# Side-chain substitutions in a nanobody directed at ComFB

The target was the competence protein ComFB from Deferribacterales, possibly a single domain of it.

Target sequence: MSKINIYDIDKIKNINEKRVWELLINFYEEHPEFCTCRDCVLDVAAITLNTIPPHYQVSDDISTAIKKISDEEILKVILEAAIRVSKYPHHI

Starting nanobody, numbered sequentially along the chain: QLQLVESGGGLVQAGGSMRLSCAASRNLDYTSVGWHRQAPGKQRELVAKILDDVTYYADSVKGRFTISRDNTKNTVYLQMNSLKVEDTAVYYCAARDVVTRRSYWGQGTQVTVSS

Predicted complex (target, then binder):
């Protein structure tokens, strides 16, 4: 039996997942030109998270001073992802 | 700073056509550009907007108005066809930089549709 098998991988978290989601909500509210179906929104979220630098940490407390990607940089990635997703029109 | 210069408004008979232009002082990368209108005594409403090749139209103008952009001239156009008296308003060009979240407005141009 592996000693590490009792460890909980859910303690490793990407600290940008919540940030990306909150920025996406505001983005879609402001930009009605983009499709808000489940598949389009989740594709944009996944492309965004896969494009920005990974930021995983082992901690429930993220108050420590860790250098973060800026909201402006995330928004740039969100917009580029939304444009890419919009160019595949066969989701209907 | 982004400056927007509007042109093309005026008087037209119902059923007629008119094209509005909005020239930007720099490129429109990461920038949504659109047209809003305000009729006397009414709130300003979004008419159409374009971000890259993606467009949006208010229901009241779908099929009659077409928004487009010419990236080589940093200019956005609103082609208005089948105009109705209820399209009479001041039309404003507006830009929203998606990254910085700054907004910029043109001076407005009067469109008057006579019966």
């Amino acid at each position: 039996m592996s000693k590490i098998n009792i460890y909980d991988i859910d303690k490793i978290k990407n600290i940008n997942e919540k940030r990306v989601w909150e920025l996406l909500i505001n983005f879609y509210e402001e930009h009605p030109e983009f499709c808000t179906c489940r598949d389009c929104v989740l594709d944009v979220a996944a492309i965004t998270l896969n494009t920005i630098p990974p930021h995983y940490q082992v901690s429930d407390d993220i108050s420590t001073a860790i250098k973060k990607i800026s909201d402006e940089e995330i928004l740039k990635v969100i917009l580029e992802a939304a444009i890419r997703v919009s160019k595949y029109p066969h989701h209907i | 700073q982004l400056q927007l210069v509007e042109s093309g408004g005026g008087l037209v008979q119902a059923g007629g056509s008119m094209r509005l232009s909005c020239a930007a002082s720099r490129n429109l990368d990461y920038t949504s550009v659109g047209w809003h209108r305000q009729a006397p005594g009414k709130q300003r409403e979004l008419v159409a907007k374009i971000l890259d090749d993606v467009t949006y139209y208010a229901d009241s103008v779908k099929g009659r108005f077409t928004i487009s952009r010419d990236n080589t001239k940093n200019t956005v156009y609103l082609q208005m066809n089948s105009l109705k008296v209820e399209d009479t308003a001041v039309y404003y060009c507006a830009a929203r930089d998606v990254v910085t979240r700054r907004s910029y407005w043109g001076q407005g141009t009067q469109v008057t549709v006579s019966s």

All structures were computed rather than measured, as was every verdict on whether a substitution strengthened binding, weakened it or left it unchanged.

## CDR2 and its neighbouring loops

The first variant, D52->V/Y56->E/R96->Y, was expected to reduce affinity greatly. In the starting design, which served as the initial reference, binder D52 (CDR2) and R96 (CDR3) formed salt bridges with target K87 and E30, respectively, while binder Y56 lay against target P32 and E33. Both bridging charges were removed, and the new glutamate may have been repelled by target E33. The variant could not be placed reliably, so the cause remained open.

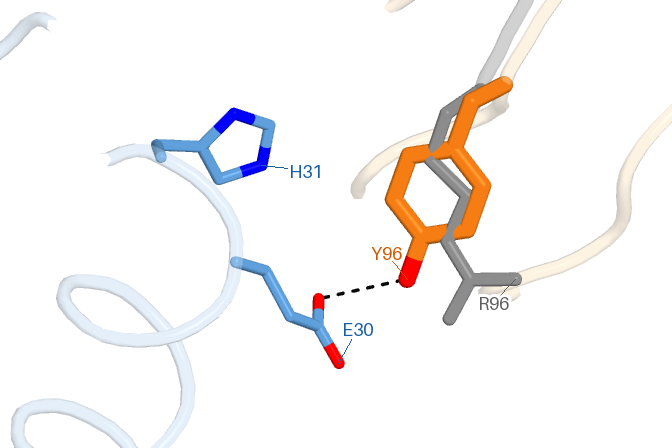
R96->Y beside target E30 and H31, with the old side chain in gray, the new one in orange and target residues in blue. These views use one predicted model apiece and draw its polar contacts as dashes; only those that persist from model to model count as bonds in the text.

L51->N/V54->W underperformed in silico. These CDR2 positions had flanked target F34, with the leucine also reaching target L79 and the valine target E33. No dependable complex emerged. A polar amide plausibly suited this hydrophobic patch poorly, although crowding by the tryptophan could equally have contributed.

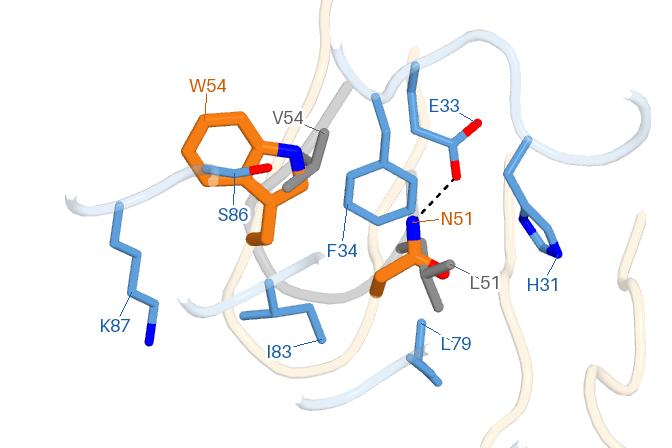
L51->N/V54->W with target residues including E33, F34, L79 and I83.

On its own, L51->W was predicted to be harmful. Tryptophan preserved the hydrophobic character with which leucine had met target F34 and L79, yet the binding mode became uncertain. Hydrophobicity alone thus seemed insufficient, perhaps because the fused rings were the wrong shape for the space.

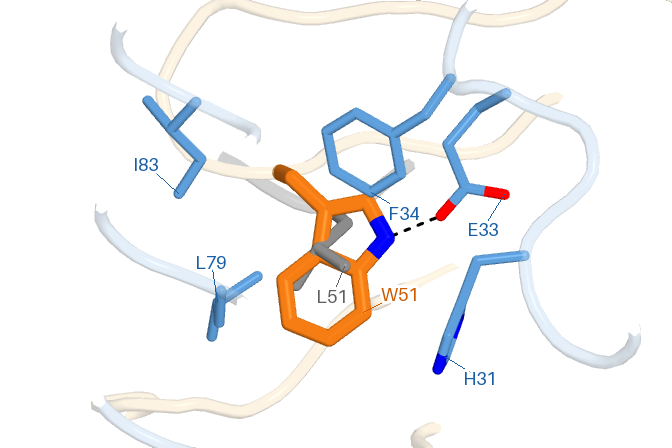
L51->W near target F34, L79 and I83.

The S32->Q/T55->K variant was less likely to bind, by the model. Binder S32 in CDR1 had only grazed target H31 and E33, and binder T55 in CDR2 had only grazed the latter. Such marginal contacts did not explain the loss, and the longer side chains could not be located with confidence.

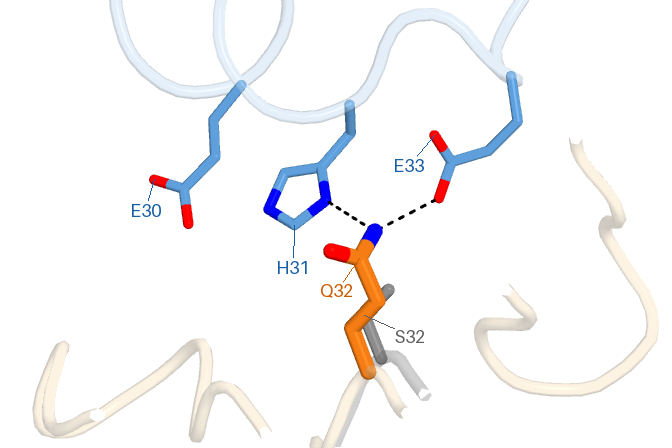
S32->Q beside target E30, H31 and E33.

Predicted binding diminished sharply with L51->R/T100->F, which gave no trustworthy complex. The arginine introduced a charge where leucine had covered the nonpolar target residues F34 and L79, whereas binder T100 in CDR3 had scarcely reached target E72. The cost of burying a charge was the more obvious explanation, but the phenylalanine was not tested separately.

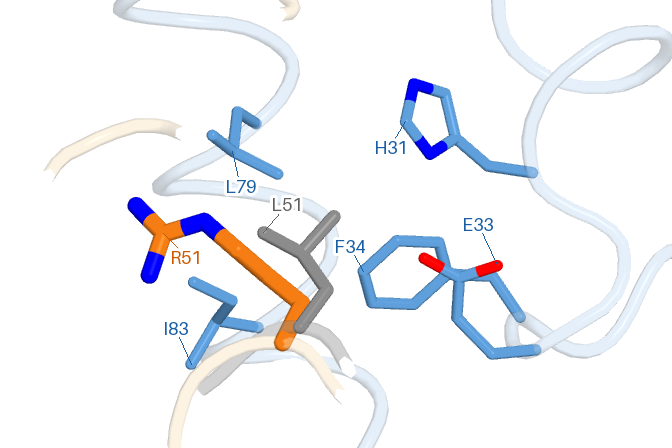
L51->R with target E33, F34, L79 and I83.

## CDR3 and the helical surface of the target

D52->L/R101->V underperformed by a wide margin in silico. Binder D52 had rested on target I83 and paired with target K87, while binder R101 in CDR3 had lain against target L75. Leucine could not form the salt bridge, and valine probably lacked the reach of arginine. Without a settled orientation for the variant, these effects could not be distinguished.

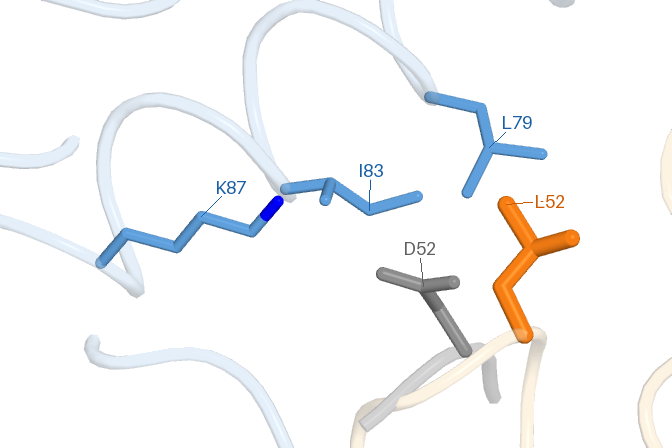
D52->L near target L79, I83 and K87.

The CDR3 substitution V99->H was expected to reduce affinity. Valine had sat against target E72 and K76, one helical turn apart, whose side-chain stems offer nonpolar surface despite their charged ends. The larger, more polar imidazole may have fitted there less well, though no reliable structure was available to confirm this.

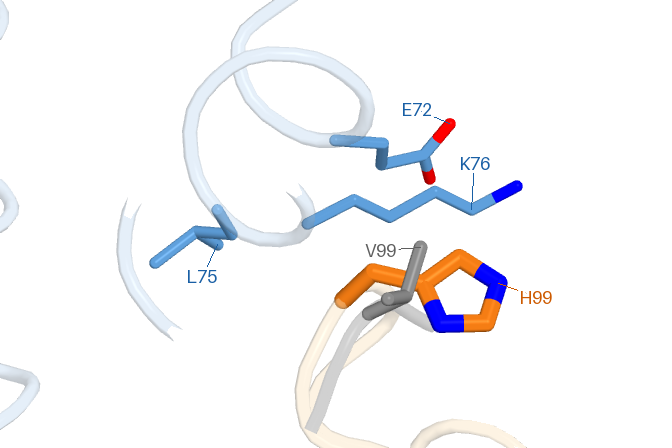
V99->H beside target E72, L75 and K76.

At the same position, V99->P was predicted to boost binding, and this variant became the reference. Proline retained the contacts with target E72 and K76, and the gains appeared elsewhere: binder K49 donated a hydrogen bond to target H31, binder L51 met the same histidine, and binder T100 settled against target E72. Because proline restricts the backbone, it may have held CDR3 in a shape that seated the neighbouring residues better.

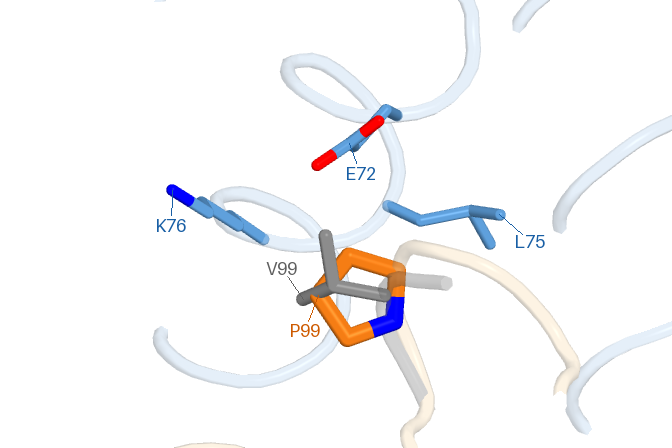
V99->P beside target E72, L75 and K76.

## CDR1 and the flanks of the interface

T31->V, in CDR1, was predicted to be harmless but offered no advantage and was not retained. Neither threonine nor the similarly shaped valine made lasting contact with the target, consistent with the hydroxyl being dispensable.

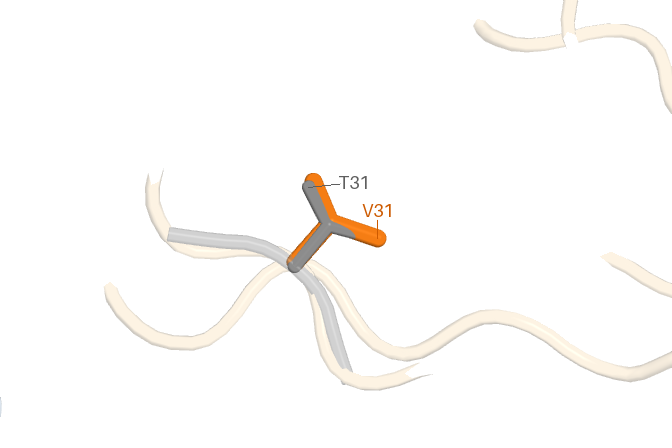
T31->V, with no target residue near enough to be drawn.

D52->V/R96->Y outperformed the reference in silico, and both substitutions were carried forward. Binder D52 by then contacted only target I83, a nonpolar partner that valine kept and probably suited better. Binder Y96 gave up the arginine's salt bridge to target E30 but lay across both that residue and target H31. Neither substitution could be credited alone. In hindsight, Y56->E became the likely liability in the first variant, although that variant had also lacked P99.

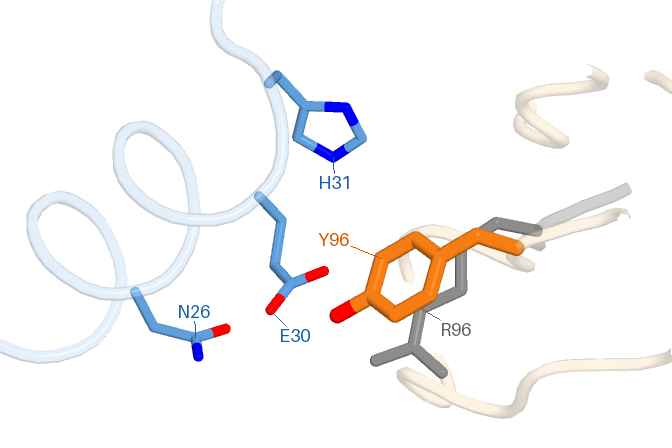
R96->Y with target N26, E30 and H31.

With Y30->K/D53->E, the nanobody was far less likely to bind, by the model, and took up no well-defined position. Binder Y30 in CDR1 had spanned target K76, L79 and E80 and hydrogen-bonded to the last, whereas binder D53 had merely brushed target I83 and K87. Loss of the aromatic ring and its hydroxyl was the likelier cause, possibly compounded by a positive charge near target K76.

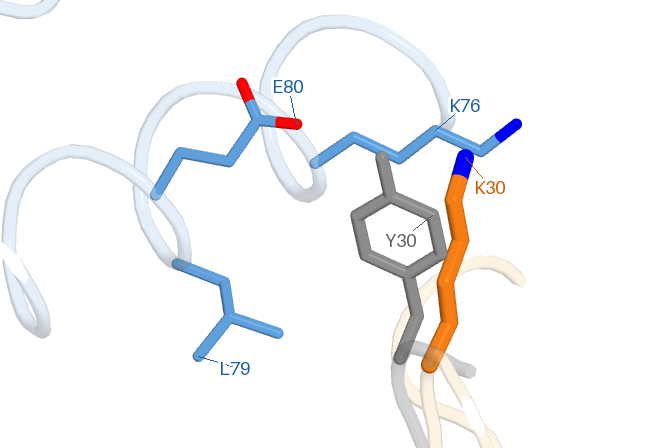
Y30->K, superimposed on the earlier design's pose, with target K76, L79 and E80.

The charge-preserving substitution R101->K was predicted to diminish binding. Arginine had rested on target L75, but lysine made only glancing contact with target N26 and L75. This suggested that the position depended on the length or flat guanidinium group of arginine, beyond its positive charge.

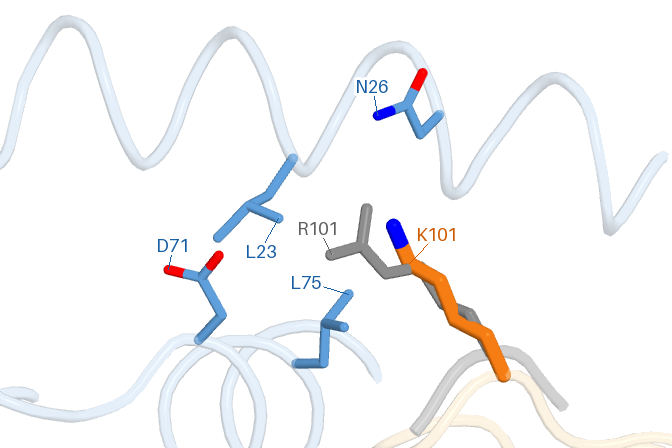
R101->K among target L23, N26, D71 and L75.

V98->I/P99->L, in CDR3, was expected to reduce affinity. Isoleucine kept the valine's contact with target L79 but exchanged target F27 for H31 and L75, while leucine met target E72 and K76 as proline had. Although binder R101 gained a salt bridge to target D71, binder Y30 lost its hold on target E80 and binder K49 its salt bridge to target E33. The bulkier pair appeared to shift the nanobody at the expense of the other loops.

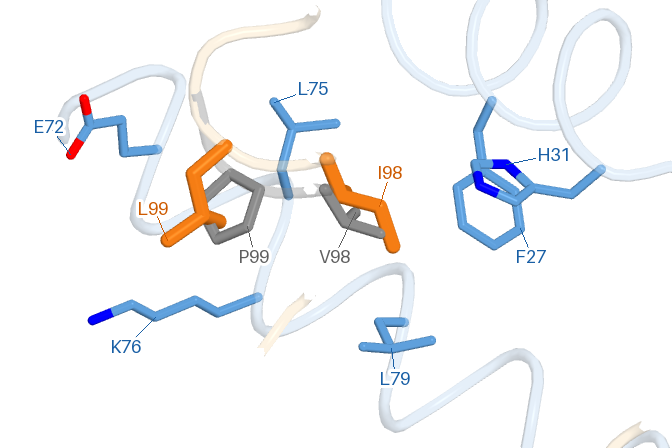
V98->I/P99->L with target F27, H31, E72, L75, K76 and L79.

## The target's H31–F34 loop and adjoining helices

T55->L left predicted binding essentially unchanged, and the reference was kept. The threonine's faint contact with target E33 disappeared, and leucine found no stable partner. A salt bridge formed between binder D53 and target K87 without evident benefit, perhaps because exposed ion pairs compete with water.

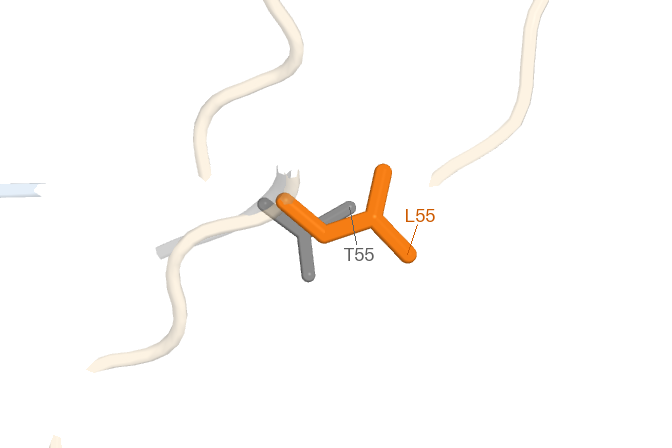
T55->L, with no target residue within drawing distance.

T31->V/L51->Y/Y96->H was expected to enhance affinity and became the new reference. Binder Y51 kept the leucine's contacts with target F34 and L79 and traded target H31 for I83. Binder H96 only skimmed target H31, giving up the tyrosine's packing there and on target E30, while binder V31 still had no steady partner. Elsewhere, binder S32 gained a hydrogen bond to target E33, binder V98 reached target H31, and binder R101 paired with target E30. A single aromatic ring at position 51 may have fitted where tryptophan had not, and the smaller residue at 96 may have made room for its neighbours, but neither effect was isolated.

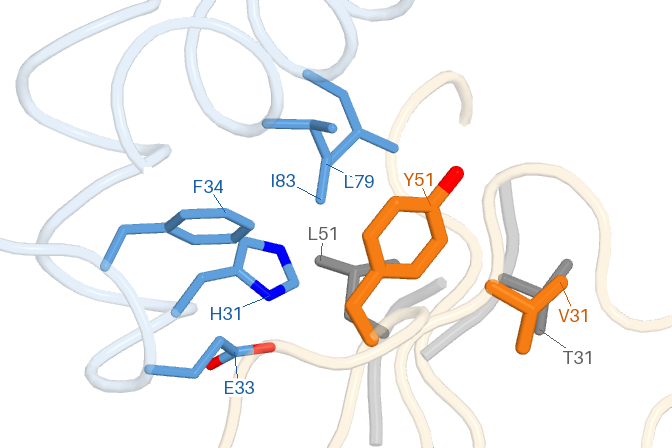
L51->Y and T31->V, with target residues including F34, L79 and I83.

K49->V/V98->T was predicted to be very harmful and yielded no credible binding geometry. Binder K49 in CDR2 had hydrogen-bonded to target H31 and the backbone of target E30, besides forming a salt bridge with target E33. Valine could supply none of these interactions. Threonine simultaneously introduced a hydroxyl where binder V98 had met target F27, H31 and L79, so both substitutions plausibly mismatched their surroundings.

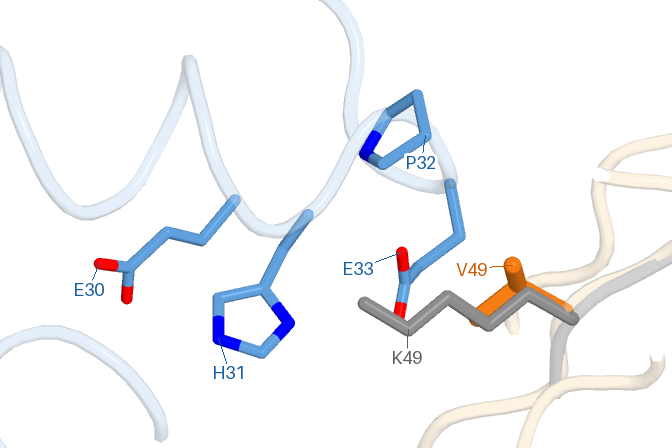
K49->V, overlaid on the earlier design's pose, with target E30, H31, P32 and E33.

K49->Y/T100->D underperformed severely in silico. Tyrosine leaned on target P32 in place of the lysine's entire polar network, and aspartate, like threonine, hardly touched target E72. Binder S32 switched its hydrogen bond from target E33 to H31, and binder R101 its salt bridge from target E30 to D71. Binder V98 gained target L75, while binder Y30 lost its packing on target E80. Together with the preceding variant, this pointed to K49 as an anchor, though repulsion between the aspartate and target E72 could not be excluded.

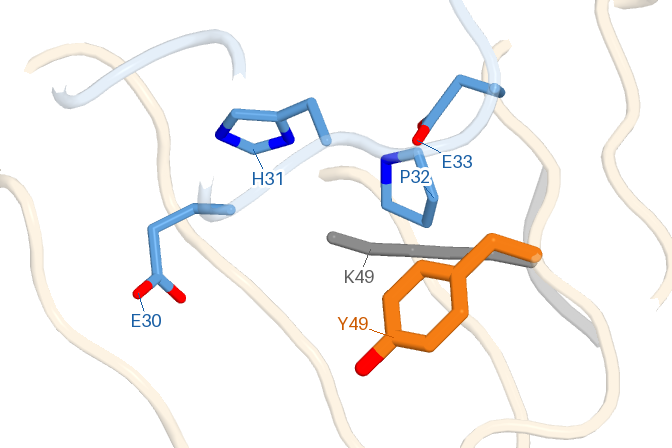
K49->Y beside target E30, H31, P32 and E33.

By the model, Y51->L/V52->G/H96->R was less likely to bind. Leucine returned to target H31 at the expense of target I83, and glycine left that isoleucine almost uncovered. Binder R96 recovered its salt bridge to target E30 as binder R101 lost its own, suggesting that the arginines competed for one partner. The hydrogen bond from binder S32 to target E33 and the contact of binder V98 with target H31 also vanished, so the restored ion pair apparently did not offset the losses.

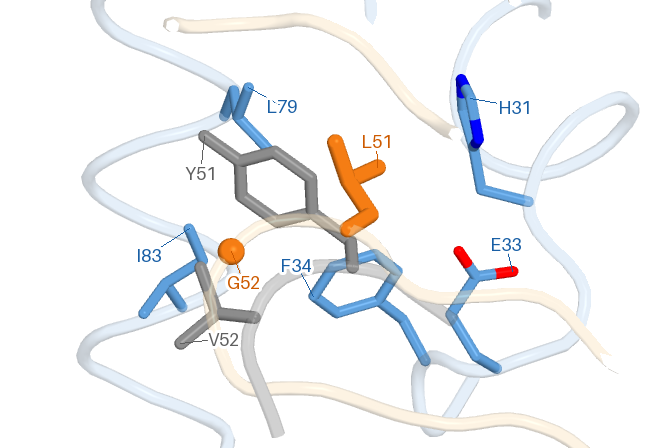
Y51->L/V52->G with target H31, F34, L79 and I83.

A large drop in affinity was expected for P99->L/R101->K. Leucine added target L75 to the proline's contacts with target E72 and K76. Lysine hydrogen-bonded to target N26 but lacked the arginine's packing on target N26 and L75 and its salt bridge to target E30. Binder K49 lost its hydrogen bond to target H31, and binder Y30 disengaged from target E80. The latter change occurred in both variants containing L99, which suggested that this CDR3 position influenced how CDR1 was seated.

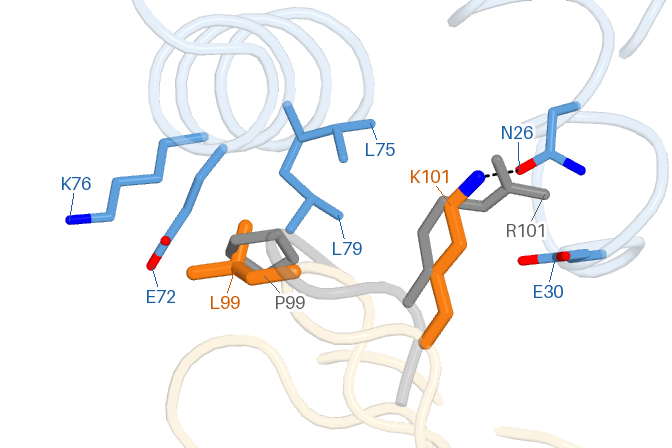
P99->L/R101->K with target N26, E30, E72, L75 and K76.

## The interface as a whole

The best design carried T31->V/L51->Y/D52->V/R96->H/V99->P relative to the starting nanobody, which it far outperformed in silico. Its interface was predicted with moderate confidence.

Final sequence: QLQLVESGGGLVQAGGSMRLSCAASRNLDYVSVGWHRQAPGKQRELVAKIYVDVTYYADSVKGRFTISRDNTKNTVYLQMNSLKVEDTAVYYCAAHDVPTRRSYWGQGTQVTVSS

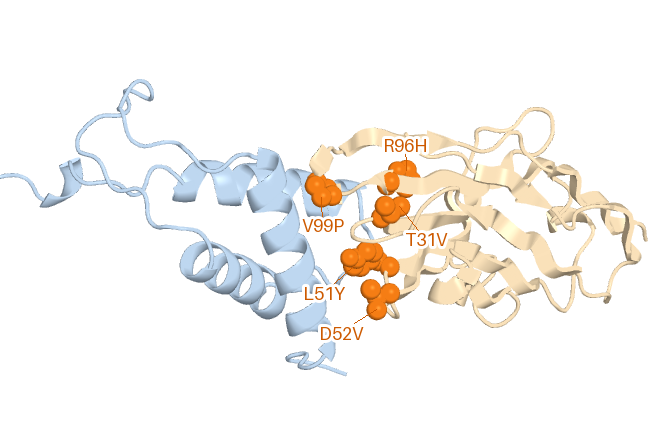
The final complex, with the target in pale blue, the binder in pale orange and side chains that differ from the start as orange spheres.

At the target's H31–F34 loop, the predictions favored a lysine at binder position 49, able to combine hydrogen bonds with a salt bridge to target E33. Binder S32, V54, Y56 and framework L46 surrounded this anchor. Over the hydrophobic surface of target F27, F34, L79 and I83, they favored tyrosine at binder position 51 and compact valines at 52 and 98, with histidine nearby at 96. Along the helices, they favored a tyrosine at binder position 30 bonded to target E80, a proline at 99, and an arginine at 101 reaching target N26, E30 and L75.

Single substitutions supported the preferences for binder P99 and R101 and argued against tryptophan at 51, while positions 31 and 55 tolerated the nonpolar replacements tried. The remaining preferences were inferred from contacts and combined substitutions. With that caveat, the predictions favored keeping binder K49 and Y30, and avoiding charged or small polar residues at 51, glycine at 52, an acidic residue at 56, and added bulk or polarity at 98 and 99.